# Questions on a Nanobody Against the Pur Operon Repressor

The target is the Pur operon repressor, a bacterial regulator of purine-synthesis genes; the chain shown may be only one domain of it.

Target sequence: MKRAERVAAIIKILSDTPNKLYSLNYFCSLFDAAKSSISEDLQTARQTLQSVDLGIIQTIAGAGGGVKYIPHISDESCRQLQDELCEKLRDSSRILGGGFLYTSDIMFDSDIARRAATVFARKFQNYQAEYVATIETKGIPIATMTAHMLNVPMIVIRRESKISEGSTLSINYFSGSSDRVQKMSVSKRAVAPGSKVLIIDDFMRAGGSVKGIKDILGEFDAEIVGTGIVIASTEPDTKKIQDYCTLLYLGKVDENTKEIQVYSNCQIF

The binder is a nanobody of 114 residues, numbered here sequentially along its chain rather than by an antibody scheme.

Starting binder sequence: DVQLQESGGGLVQAGGSLRLSCAASGSITSALAVGWWRQAPGKEREFVARIFSYGMISLADSVKGRFTISIDSAENTLALQMNRLKPEDTAVYYCFALYDDNYWGQGTQVTVSS

Structure prediction before any mutation:
């Protein structure tokens, strides 16, 4: 294989498997090439990705070290995503009443999910998450993509009914948005005890669901290392959780004037 | 039903090393996670080190740089190499594995004298 061909393959392999650690010997064996040649190829790959702002190749020194790809989104690309989402959300046909907006088309758009997940991957890259957790249903696409980018498994927590498989753990929580007690369920085998968990979800109003997720994962002695939200309502002022990062804020939704107050979080990075 | 058996504990002077081993009746590489926890007298059990089935290794901050966790798949054993031991490392060390449920060993005593 020629050098240009090895560099192309290296970039593809690394970028398709974000945060997966590869030894230099892996590439030496794959390409039947000397370690010094692979080291030069990796340097070229790193410089190439840096020059076009398409990610970071990180070297991990020492025994058991190697290289991995770190997903990245520039501040400008993040702002472009936020502006695009705000524009889509300002469509008055989305108003459902009670201050809620229709968002399923946005949350299930795979390109939006990937780009939002890249923001969360950049934000939470060094938070040492061992799992990503979300609650069904609209948070799943973005949580799945975030878990992929961080190279960790995803935990999906169910609502309103118990999982009918094997042993499960359930809790009750009060949902401010529905003004009633609801249930959350998760498999007892889903989470290793004492694990570090990143919560990713689509929408937060008072934070009851996020607090419910923290409570059910607390039964596994899990540490919540971060919380990423796509849209956080500015109301109520008093949240049940405080330590979160959101892409967007949703203010007043006026059903009479058809005004939708949505704006970017300019302090993510 | 999985049985876990620790070995390798004992008395060691501060700065010394010990290697703990855990033998399992089931395949260690089939577990979703395997690891080590410890409990000092009068304290709650605390996490030490863990290997996940997807390859991530996690260590408690208090042992990073000093302890190394590994699997010997040929011998079907989990190991904890403990270097530069401190009196604060004195505890009963428990082997842990997650399969269909959580499984714990009976523990092995590690005592680090000053």
């Amino acid at each position: 294989m020629k050098r240009a061909e090895r560099v192309a393959a290296i970039i593809k392999i690394l970028s398709d498997t974000p945060n997966k650690l590869y030894s230099l010997n892996y590439f030496c064996s794959l390409f039947d090439a000397a370690k010094s040649s692979i080291s030069e190829d990796l340097q070229t790959a790193r410089q190439t990705l840096q020059s076009v702002d398409l990610g970071i190749i990180q070297t991990i020194a020492g025994a058991g070290g190697g290289v991995k790809y770190i997903p990245h989104i520039s501040d400008e690309s993040c702002r472009q995503l936020q502006d695009e989402l705000c524009e889509k959300l300002r469509d008055s046909s989305r108003i459902l009443g009670g201050g809620f907006l229709y968002t399923s088309d946005i949350m299930f758009d795979s390109d939006i999910a990937r780009r939002a997940a890249t923001v969360f991957a950049r934000k939470f890259q060094n938070y040492q998450a061992e799992y990503v957790a979300t609650i069904e249903t609209k948070g799943i696409p973005i949580a799945t993509m975030t878990a992929h980018m961080l190279n960790v498994p995803m935990i999906v927590i169910r609502r309103e009914s118990k999982i009918s498989e094997g042993s499960t753990l359930s809790i009750n929580y009060f949902s401010g948005s529905s003004d009633r007690v609801q249930k959350m369920s998760v498999s007892k085998r889903a989470v290793a005890p004492g694990s570090k968990v990143l919560i990713i979800d689509d929408f937060m109003r008072a934070g009851g669901s996020v607090k419910g997720i923290k409570d059910i994962l607390g039964e596994f002695d899990a540490e919540i290392v971060g919380t990423g939200i796509v849209i956080a309502s500015t109301e109520p002022d008093t949240k049940k959780i405080q330590d979160y990062c959101t892409l967007l804020y949703l203010g007043k939704v006026d059903e009479n004037t058809k005004e939708i107050q949505v704006y970017s979080n300019c302090q993510i990075f | 039903d999985v049985q876990l058996q620790e070995s390798g504990g004992g008395l060691v002077q501060a700065g010394g090393s010990l290697r703990l081993s855990c033998a399992a009746s089931g395949s260690i590489t089939s577990a979703l996670a395997v690891g080590w926890w410890r409990q000092a007298p009068g304290k709650e059990r605390e996490f030490v080190a863990r290997i996940f089935s997807y390859g991530m290794i996690s260590l408690a901050d208090s042992v990073k740089g000093r302890f190394t966790i590994s699997i010997d798949s040929a011998e079907n054993t989990l190991a904890l190499q403990m270097n530069r031991l401190k009196p604060e490392d004195t505890a009963v060390y428990y082997c842990f594995a997650l399969y269909d449920d959580n499984y714990w060993g009976q523990g092995t005593q590690v005592t680090v004298s000053s």

Every structure here is modeled, and every verdict on binding is a prediction drawn from the modeled interface, not a laboratory measurement.

In the starting model, the binder's second and third CDR loops do most of the work. In CDR2, Arg50 forms a salt bridge with target Glu130 and hydrogen-bonds to the backbone of target Pro193. Phe52 lies against target Glu130 and Tyr131. Tyr54 hydrogen-bonds to the backbone of Glu130 and rests on target Val152 and Pro153. Met56 touches Glu130, and Ser58 hydrogen-bonds to it. In CDR3, Phe96 and Asn102 meet target Pro193, while Leu98 meets target Ala192. Framework residue Trp37 adds contact with target Pro193 and Gly194. This design is the first baseline; each mutant below carries one replacement and is compared with the baseline of the moment.

1. Does p.Phe52Asn strengthen the binding of the binder to the target? No, binding is predicted to get weaker. In the baseline, the CDR2 residue Phe52 lies against target Glu130 and Tyr131; the model does not place Asn52 with any certainty. A likely reason is that asparagine, smaller and polar, cannot replace the broad aromatic surface of phenylalanine. The baseline keeps Phe52.

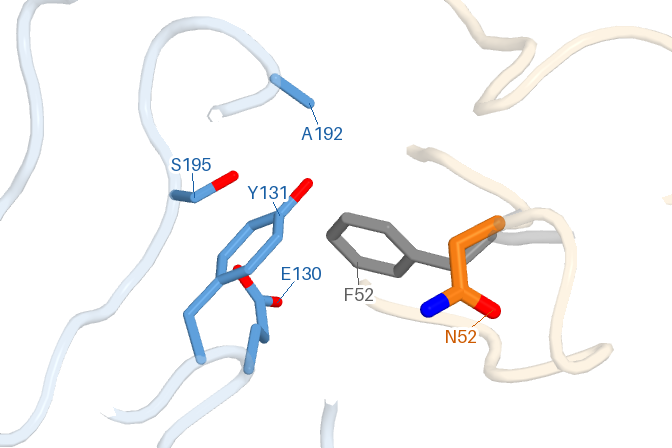
Close-up of p.Phe52Asn laid onto the earlier design's pose, with the old side chain in gray, the new one in orange and target residues Glu130, Tyr131, Ala192 and Ser195 in blue. Dashes in these pictures mark polar contacts in a single prediction; the text goes by what most predictions agree on, which may be fewer bonds.

2. What's the likely effect of p.Ser53Asp? Likely a gain in binding, by the model's reckoning. Residue 53 is in CDR2, next to Phe52, yet neither the old serine nor the new aspartate makes a steady contact with the target. The replacement adds a negative charge, but the contacts do not explain why that should help. Asp53 is carried forward in the new baseline.

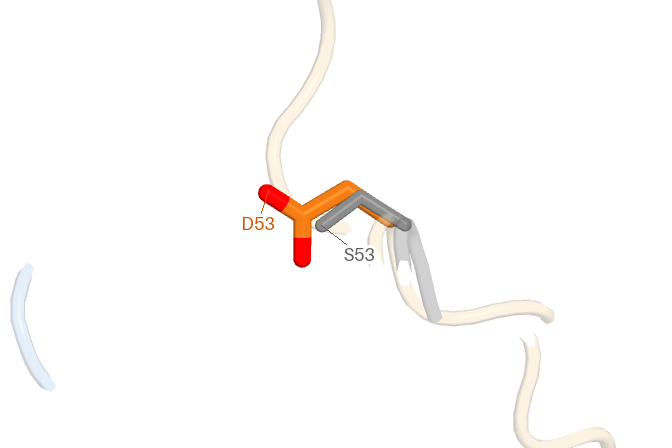
Close-up of p.Ser53Asp, where no target residue is close enough to be drawn.

3. Is the p.Ser58Asn mutant a stronger or weaker binder than the baseline? Weaker, and by a large margin, according to the prediction. Ser58, toward the end of CDR2, hydrogen-bonds to target Glu130 in the baseline, and the model gives no dependable position for Asn58. Asparagine is also polar, so lost polarity is an unlikely cause; its larger size may be the problem. Ser58 stays.

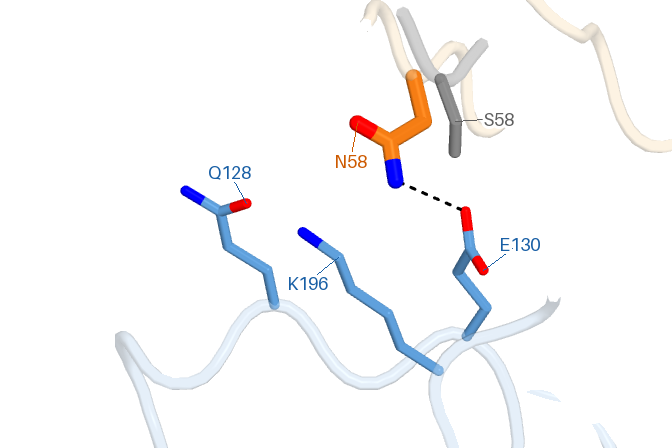
Close-up of p.Ser58Asn, with target residues Gln128, Glu130 and Lys196.

4. Does p.Ser58His render the binder less effective at binding the target? Yes, it is predicted to be much less effective. The same hydrogen bond from Ser58 to target Glu130 is at stake, and His58 has no reliable placement in the model. Histidine is much bulkier than serine, which again suggests that room is limited here. The baseline is unchanged.

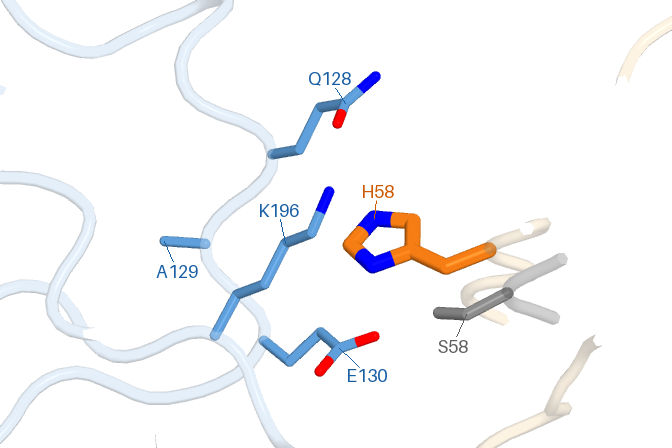
Close-up of p.Ser58His, with target residues Gln128, Ala129, Glu130 and Lys196.

5. I was wondering whether you might tell me if the p.Arg50Gln change makes this binder a weaker binder of the target. Yes, a far weaker binder, as predicted. Arg50, at the start of CDR2, holds a salt bridge with target Glu130 and a hydrogen bond to the backbone of target Pro193. Gln50 is not confidently positioned. Glutamine is polar but uncharged, so it cannot form that salt bridge, which probably accounts for much of the loss. Arg50 remains in the baseline.

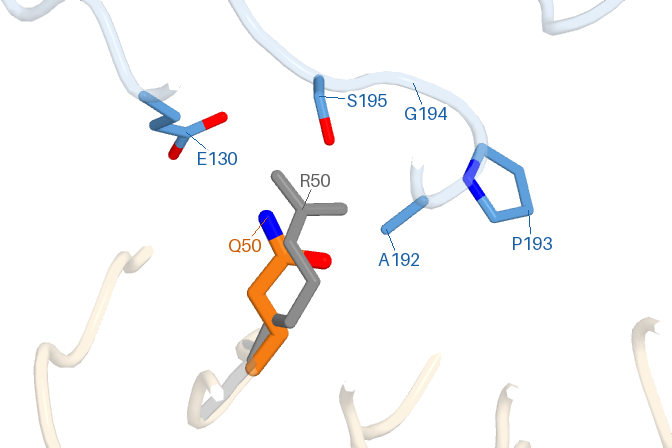
Close-up of p.Arg50Gln laid onto the earlier design's pose, with target residues Glu130, Ala192, Pro193, Gly194 and Ser195.

6. Does binding survive p.Ser58Thr intact? No, it is predicted to weaken, though less severely than with asparagine or histidine at this position. Ser58 hydrogen-bonds to target Glu130; the modeled position of Thr58 is too uncertain to credit it with the same bond. Threonine keeps the hydroxyl group and adds only a little bulk, so the result fits the inference that size matters here. The baseline still has Ser58.

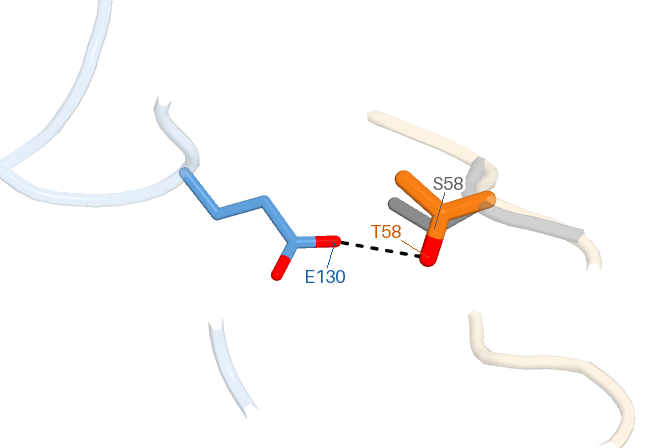
Close-up of p.Ser58Thr, with target residue Glu130.

7. Does p.Met56Arg strengthen the binding of the binder to the target? Yes, it is predicted to strengthen binding. Met56, in CDR2, merely rests against target Glu130, whereas Arg56 hydrogen-bonds to the backbone of target Gln128 and Ala129. The gain plausibly comes from exchanging a nonpolar side chain for one that is charged and able to hydrogen-bond. Arg56 joins Asp53 in the new baseline.

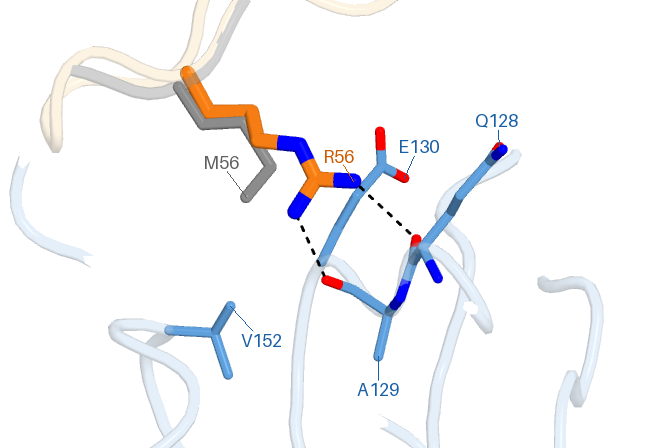
Close-up of p.Met56Arg, with target residues Gln128, Ala129, Glu130 and Val152.

8. What's the likely effect of p.Tyr54Gly? Likely a large loss in binding, the model suggests. The CDR2 residue Tyr54 hydrogen-bonds to the backbone of target Glu130 and rests on target Val152 and Pro153. Glycine has no side chain to do either job, and its modeled position is unreliable. The baseline keeps Tyr54.

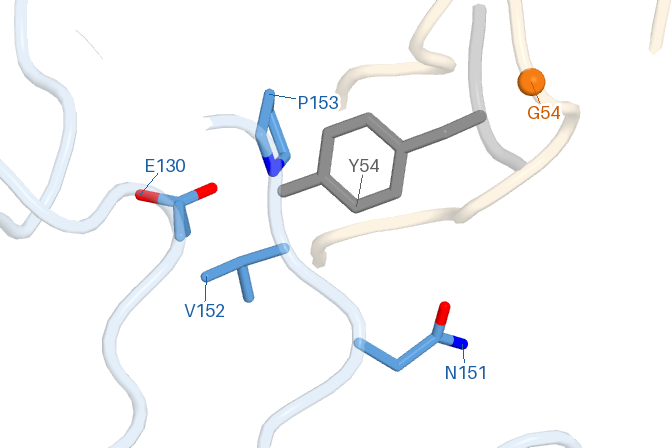
Close-up of p.Tyr54Gly, with target residues Glu130, Asn151, Val152 and Pro153.

9. Is the p.Phe96Trp mutant a stronger or weaker binder than the baseline? Weaker, on the model's prediction. Phe96, in CDR3, sits against target Pro193. Trp96 keeps that contact and adds target Ala192, but elsewhere the binder's Trp37 loses target Gly194 and its Leu98 loses target Arg189. The larger tryptophan may disturb its neighbors more than it helps locally. Phe96 stays.

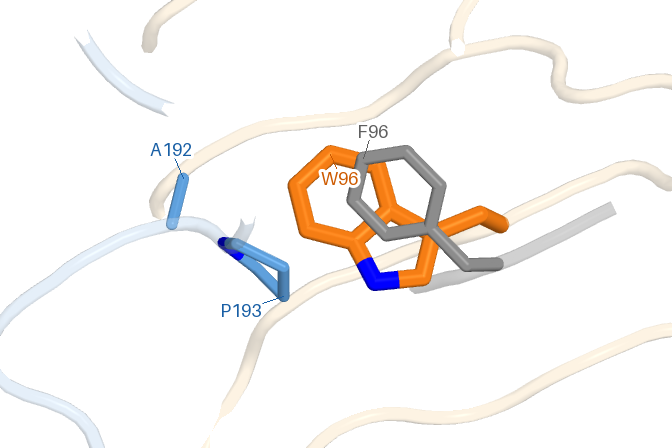
Close-up of p.Phe96Trp, with target residues Ala192 and Pro193.

10. Does p.Tyr54Gln render the binder less effective at binding the target? Yes, much less effective, as predicted. Tyr54 supplies the hydrogen bond to the backbone of target Glu130 and the contact with target Val152 and Pro153, while Gln54 cannot be placed with confidence. Glutamine can hydrogen-bond but has no aromatic ring, so polarity alone appears insufficient here. The baseline does not change.

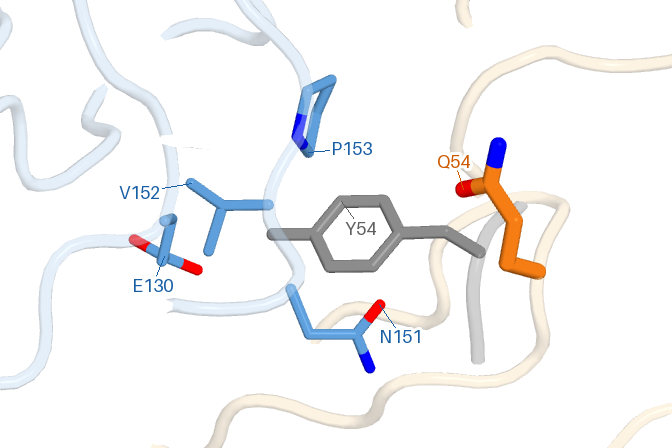
Close-up of p.Tyr54Gln, with target residues Glu130, Asn151, Val152 and Pro153.

11. I was wondering whether you might tell me if the p.Arg50Leu change makes this binder a weaker binder of the target. Yes, it is predicted to be a far weaker binder. Arg50 forms the salt bridge with target Glu130 and hydrogen-bonds to the backbone of target Pro193; Leu50 has no trustworthy pose. Leucine has neither the charge nor the polarity for those interactions, a likely reason for the loss. Arg50 is retained.

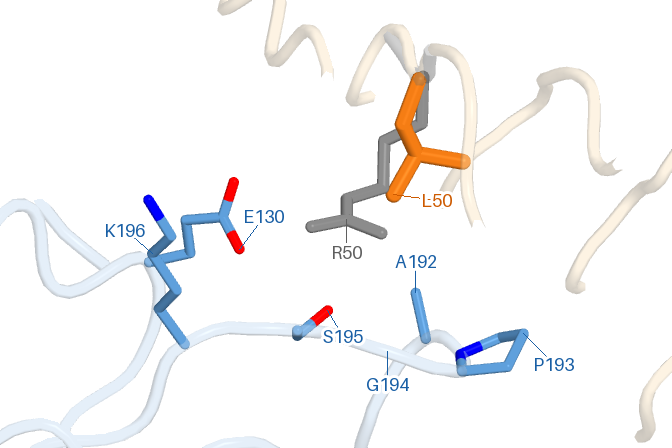
Close-up of p.Arg50Leu laid onto the earlier design's pose, with target residues Glu130, Ala192, Pro193, Gly194, Ser195 and Lys196.

12. Does binding survive p.Asp101Gly intact? Yes, intact: the prediction is about level with the baseline. Asp101, in CDR3, makes only marginal contact with target Lys188, and Gly101 makes no steady contact at all. With so little to lose, a neutral result is unsurprising. The replacement is not adopted, so Asp101 stays.

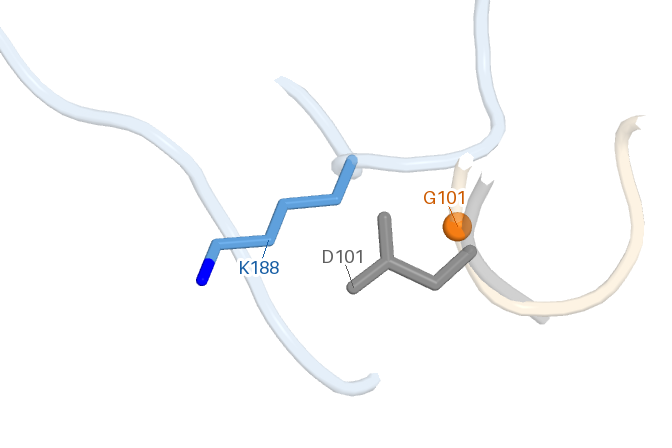
Close-up of p.Asp101Gly, with target residue Lys188.

13. Does p.Arg56Tyr strengthen the binding of the binder to the target? No, binding is predicted to get much weaker. Arg56, in CDR2, hydrogen-bonds to the backbone of target Gln128 and Ala129, and the model finds no secure position for Tyr56. Tyrosine can hydrogen-bond but lacks arginine's positive charge, which may be part of what this spot rewards. Arg56 remains.

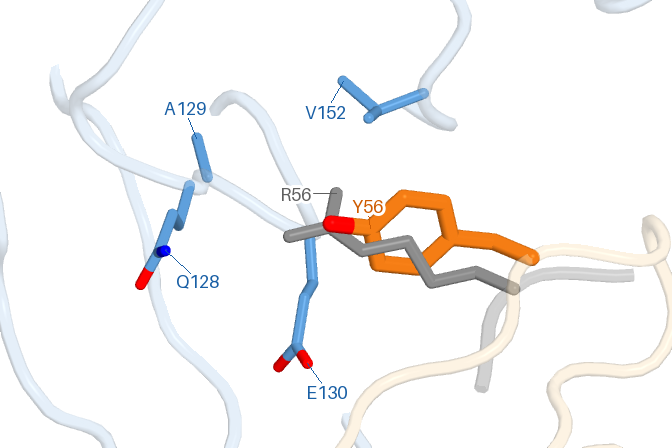
Close-up of p.Arg56Tyr, with target residues Gln128, Ala129, Glu130 and Val152.

14. What's the likely effect of p.Asn102Thr? Likely a gain in binding, and a large one by prediction. Asn102, in CDR3, rests against target Pro193, and Thr102 does the same. Next to it, the binder's Asp101 now makes a firmer contact with target Lys188. Threonine's methyl group may suit the nonpolar proline better, but these modest contact changes do not fully explain so large a gain. Thr102 joins Asp53 and Arg56 in the new baseline.

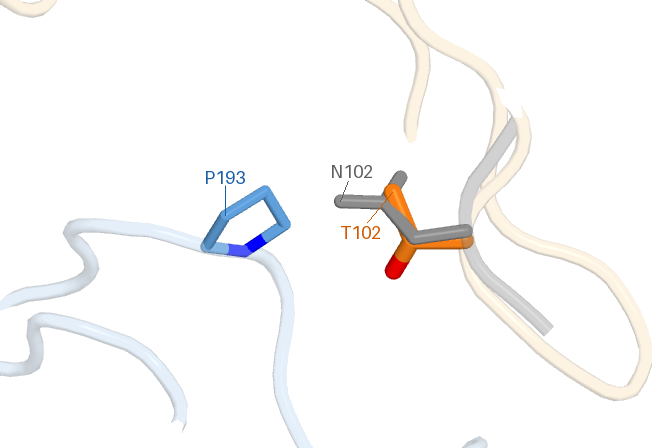
Close-up of p.Asn102Thr, with target residue Pro193.

15. Is the p.Leu98Phe mutant a stronger or weaker binder than the baseline? Weaker, the model predicts. Leu98, in CDR3, touches target Arg189 and Ala192. Phe98 instead meets target Val191, Ala192 and Pro193, but the binder's Leu32 loses Arg189 and its Trp37 loses both Pro193 and Gly194. The bulkier ring probably gains ground locally at its neighbors' expense. Leu98 stays.

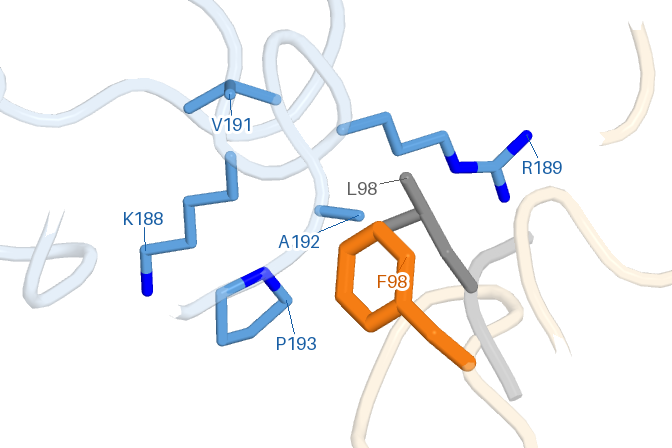
Close-up of p.Leu98Phe, with target residues Lys188, Arg189, Val191, Ala192 and Pro193.

16. Does p.Phe96Leu render the binder less effective at binding the target? Yes, it is predicted to be less effective. Both Phe96 and Leu96 rest against target Pro193, but with leucine the binder's Asp101 loses target Lys188 and its Trp104 loses Pro193. Leucine is smaller and has no ring, so it may support the surrounding contacts less well. The baseline keeps Phe96.

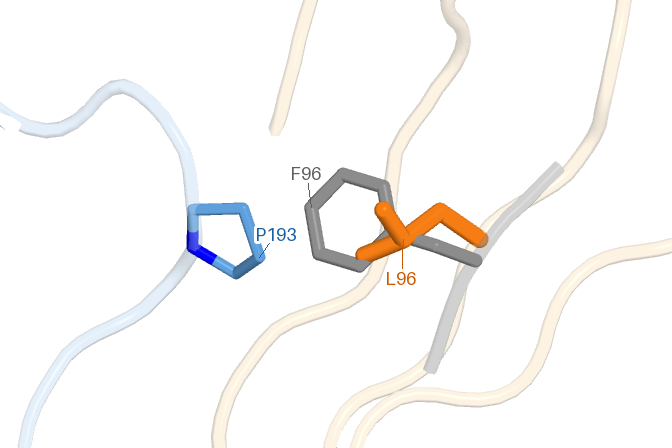
Close-up of p.Phe96Leu, with target residue Pro193.

17. I was wondering whether you might tell me if the p.Arg50Ile change makes this binder a weaker binder of the target. Yes, a far weaker binder, by prediction. In the current baseline, Arg50 pairs with target Glu130, hydrogen-bonds to the backbone of target Pro193 and Gly194, and touches target Ser195. Ile50 is not reliably placed. Isoleucine is uncharged and nonpolar, so it cannot replace the salt bridge or the hydrogen bonds. Arg50 stays.

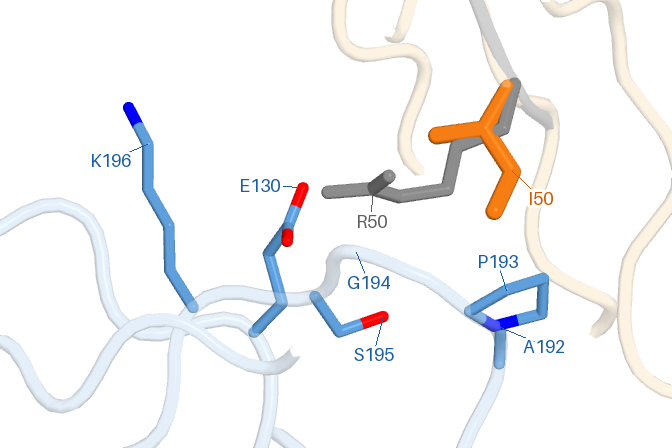
Close-up of p.Arg50Ile laid onto the earlier design's pose, with target residues Glu130, Ala192, Pro193, Gly194, Ser195 and Lys196.

The overall best design is therefore the baseline carrying p.Ser53Asp, p.Met56Arg and p.Asn102Thr, predicted to bind far better than the starting design.

Final binder sequence: DVQLQESGGGLVQAGGSLRLSCAASGSITSALAVGWWRQAPGKEREFVARIFDYGRISLADSVKGRFTISIDSAENTLALQMNRLKPEDTAVYYCFALYDDTYWGQGTQVTVSS

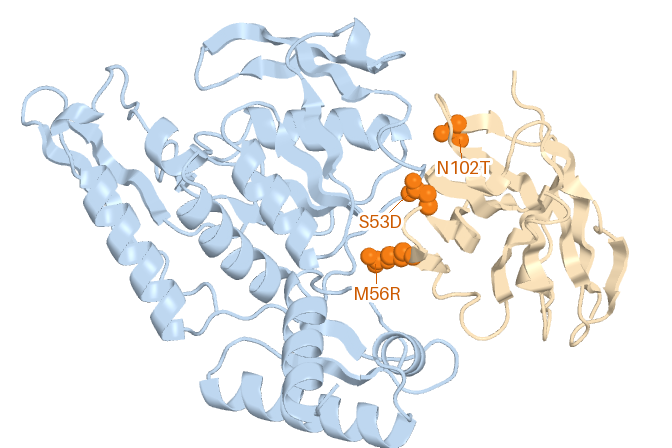
The whole final complex, with the target in pale blue, the binder in pale orange and the side chains that differ from the start as orange spheres.

What does this target want from a binder? The predictions favor a CDR2 loop built around target Glu130. Position 50 needs arginine's positive charge: glutamine, leucine and isoleucine all fare far worse. Position 54 needs an aromatic side chain that can also hydrogen-bond, since neither glycine nor glutamine stands in for tyrosine. Position 52 appears to want an aromatic as well, though only asparagine tests this. Position 58 favors small serine, and even threonine costs binding. Position 56 favors arginine, which reaches the target's backbone at Gln128 and Ala129, over methionine or tyrosine.

In CDR3, the predictions favor a side chain of the right size over the largest one. Phenylalanine at 96 does better than tryptophan or leucine, and leucine at 98 does better than phenylalanine. Threonine is favored over asparagine at 102, against target Pro193. Aspartate at 53 is also favored, for reasons the contacts leave open, while position 101 tolerates glycine, at least when tested with Asn102 in place. The final model also shows a salt bridge between the binder's Arg45 and target Asp221, but no mutant tests it. What to avoid, then, is removing the charge at 50, losing the ring at 54, adding bulk at 58, or enlarging a CDR3 side chain for one new contact while its neighbors lose theirs.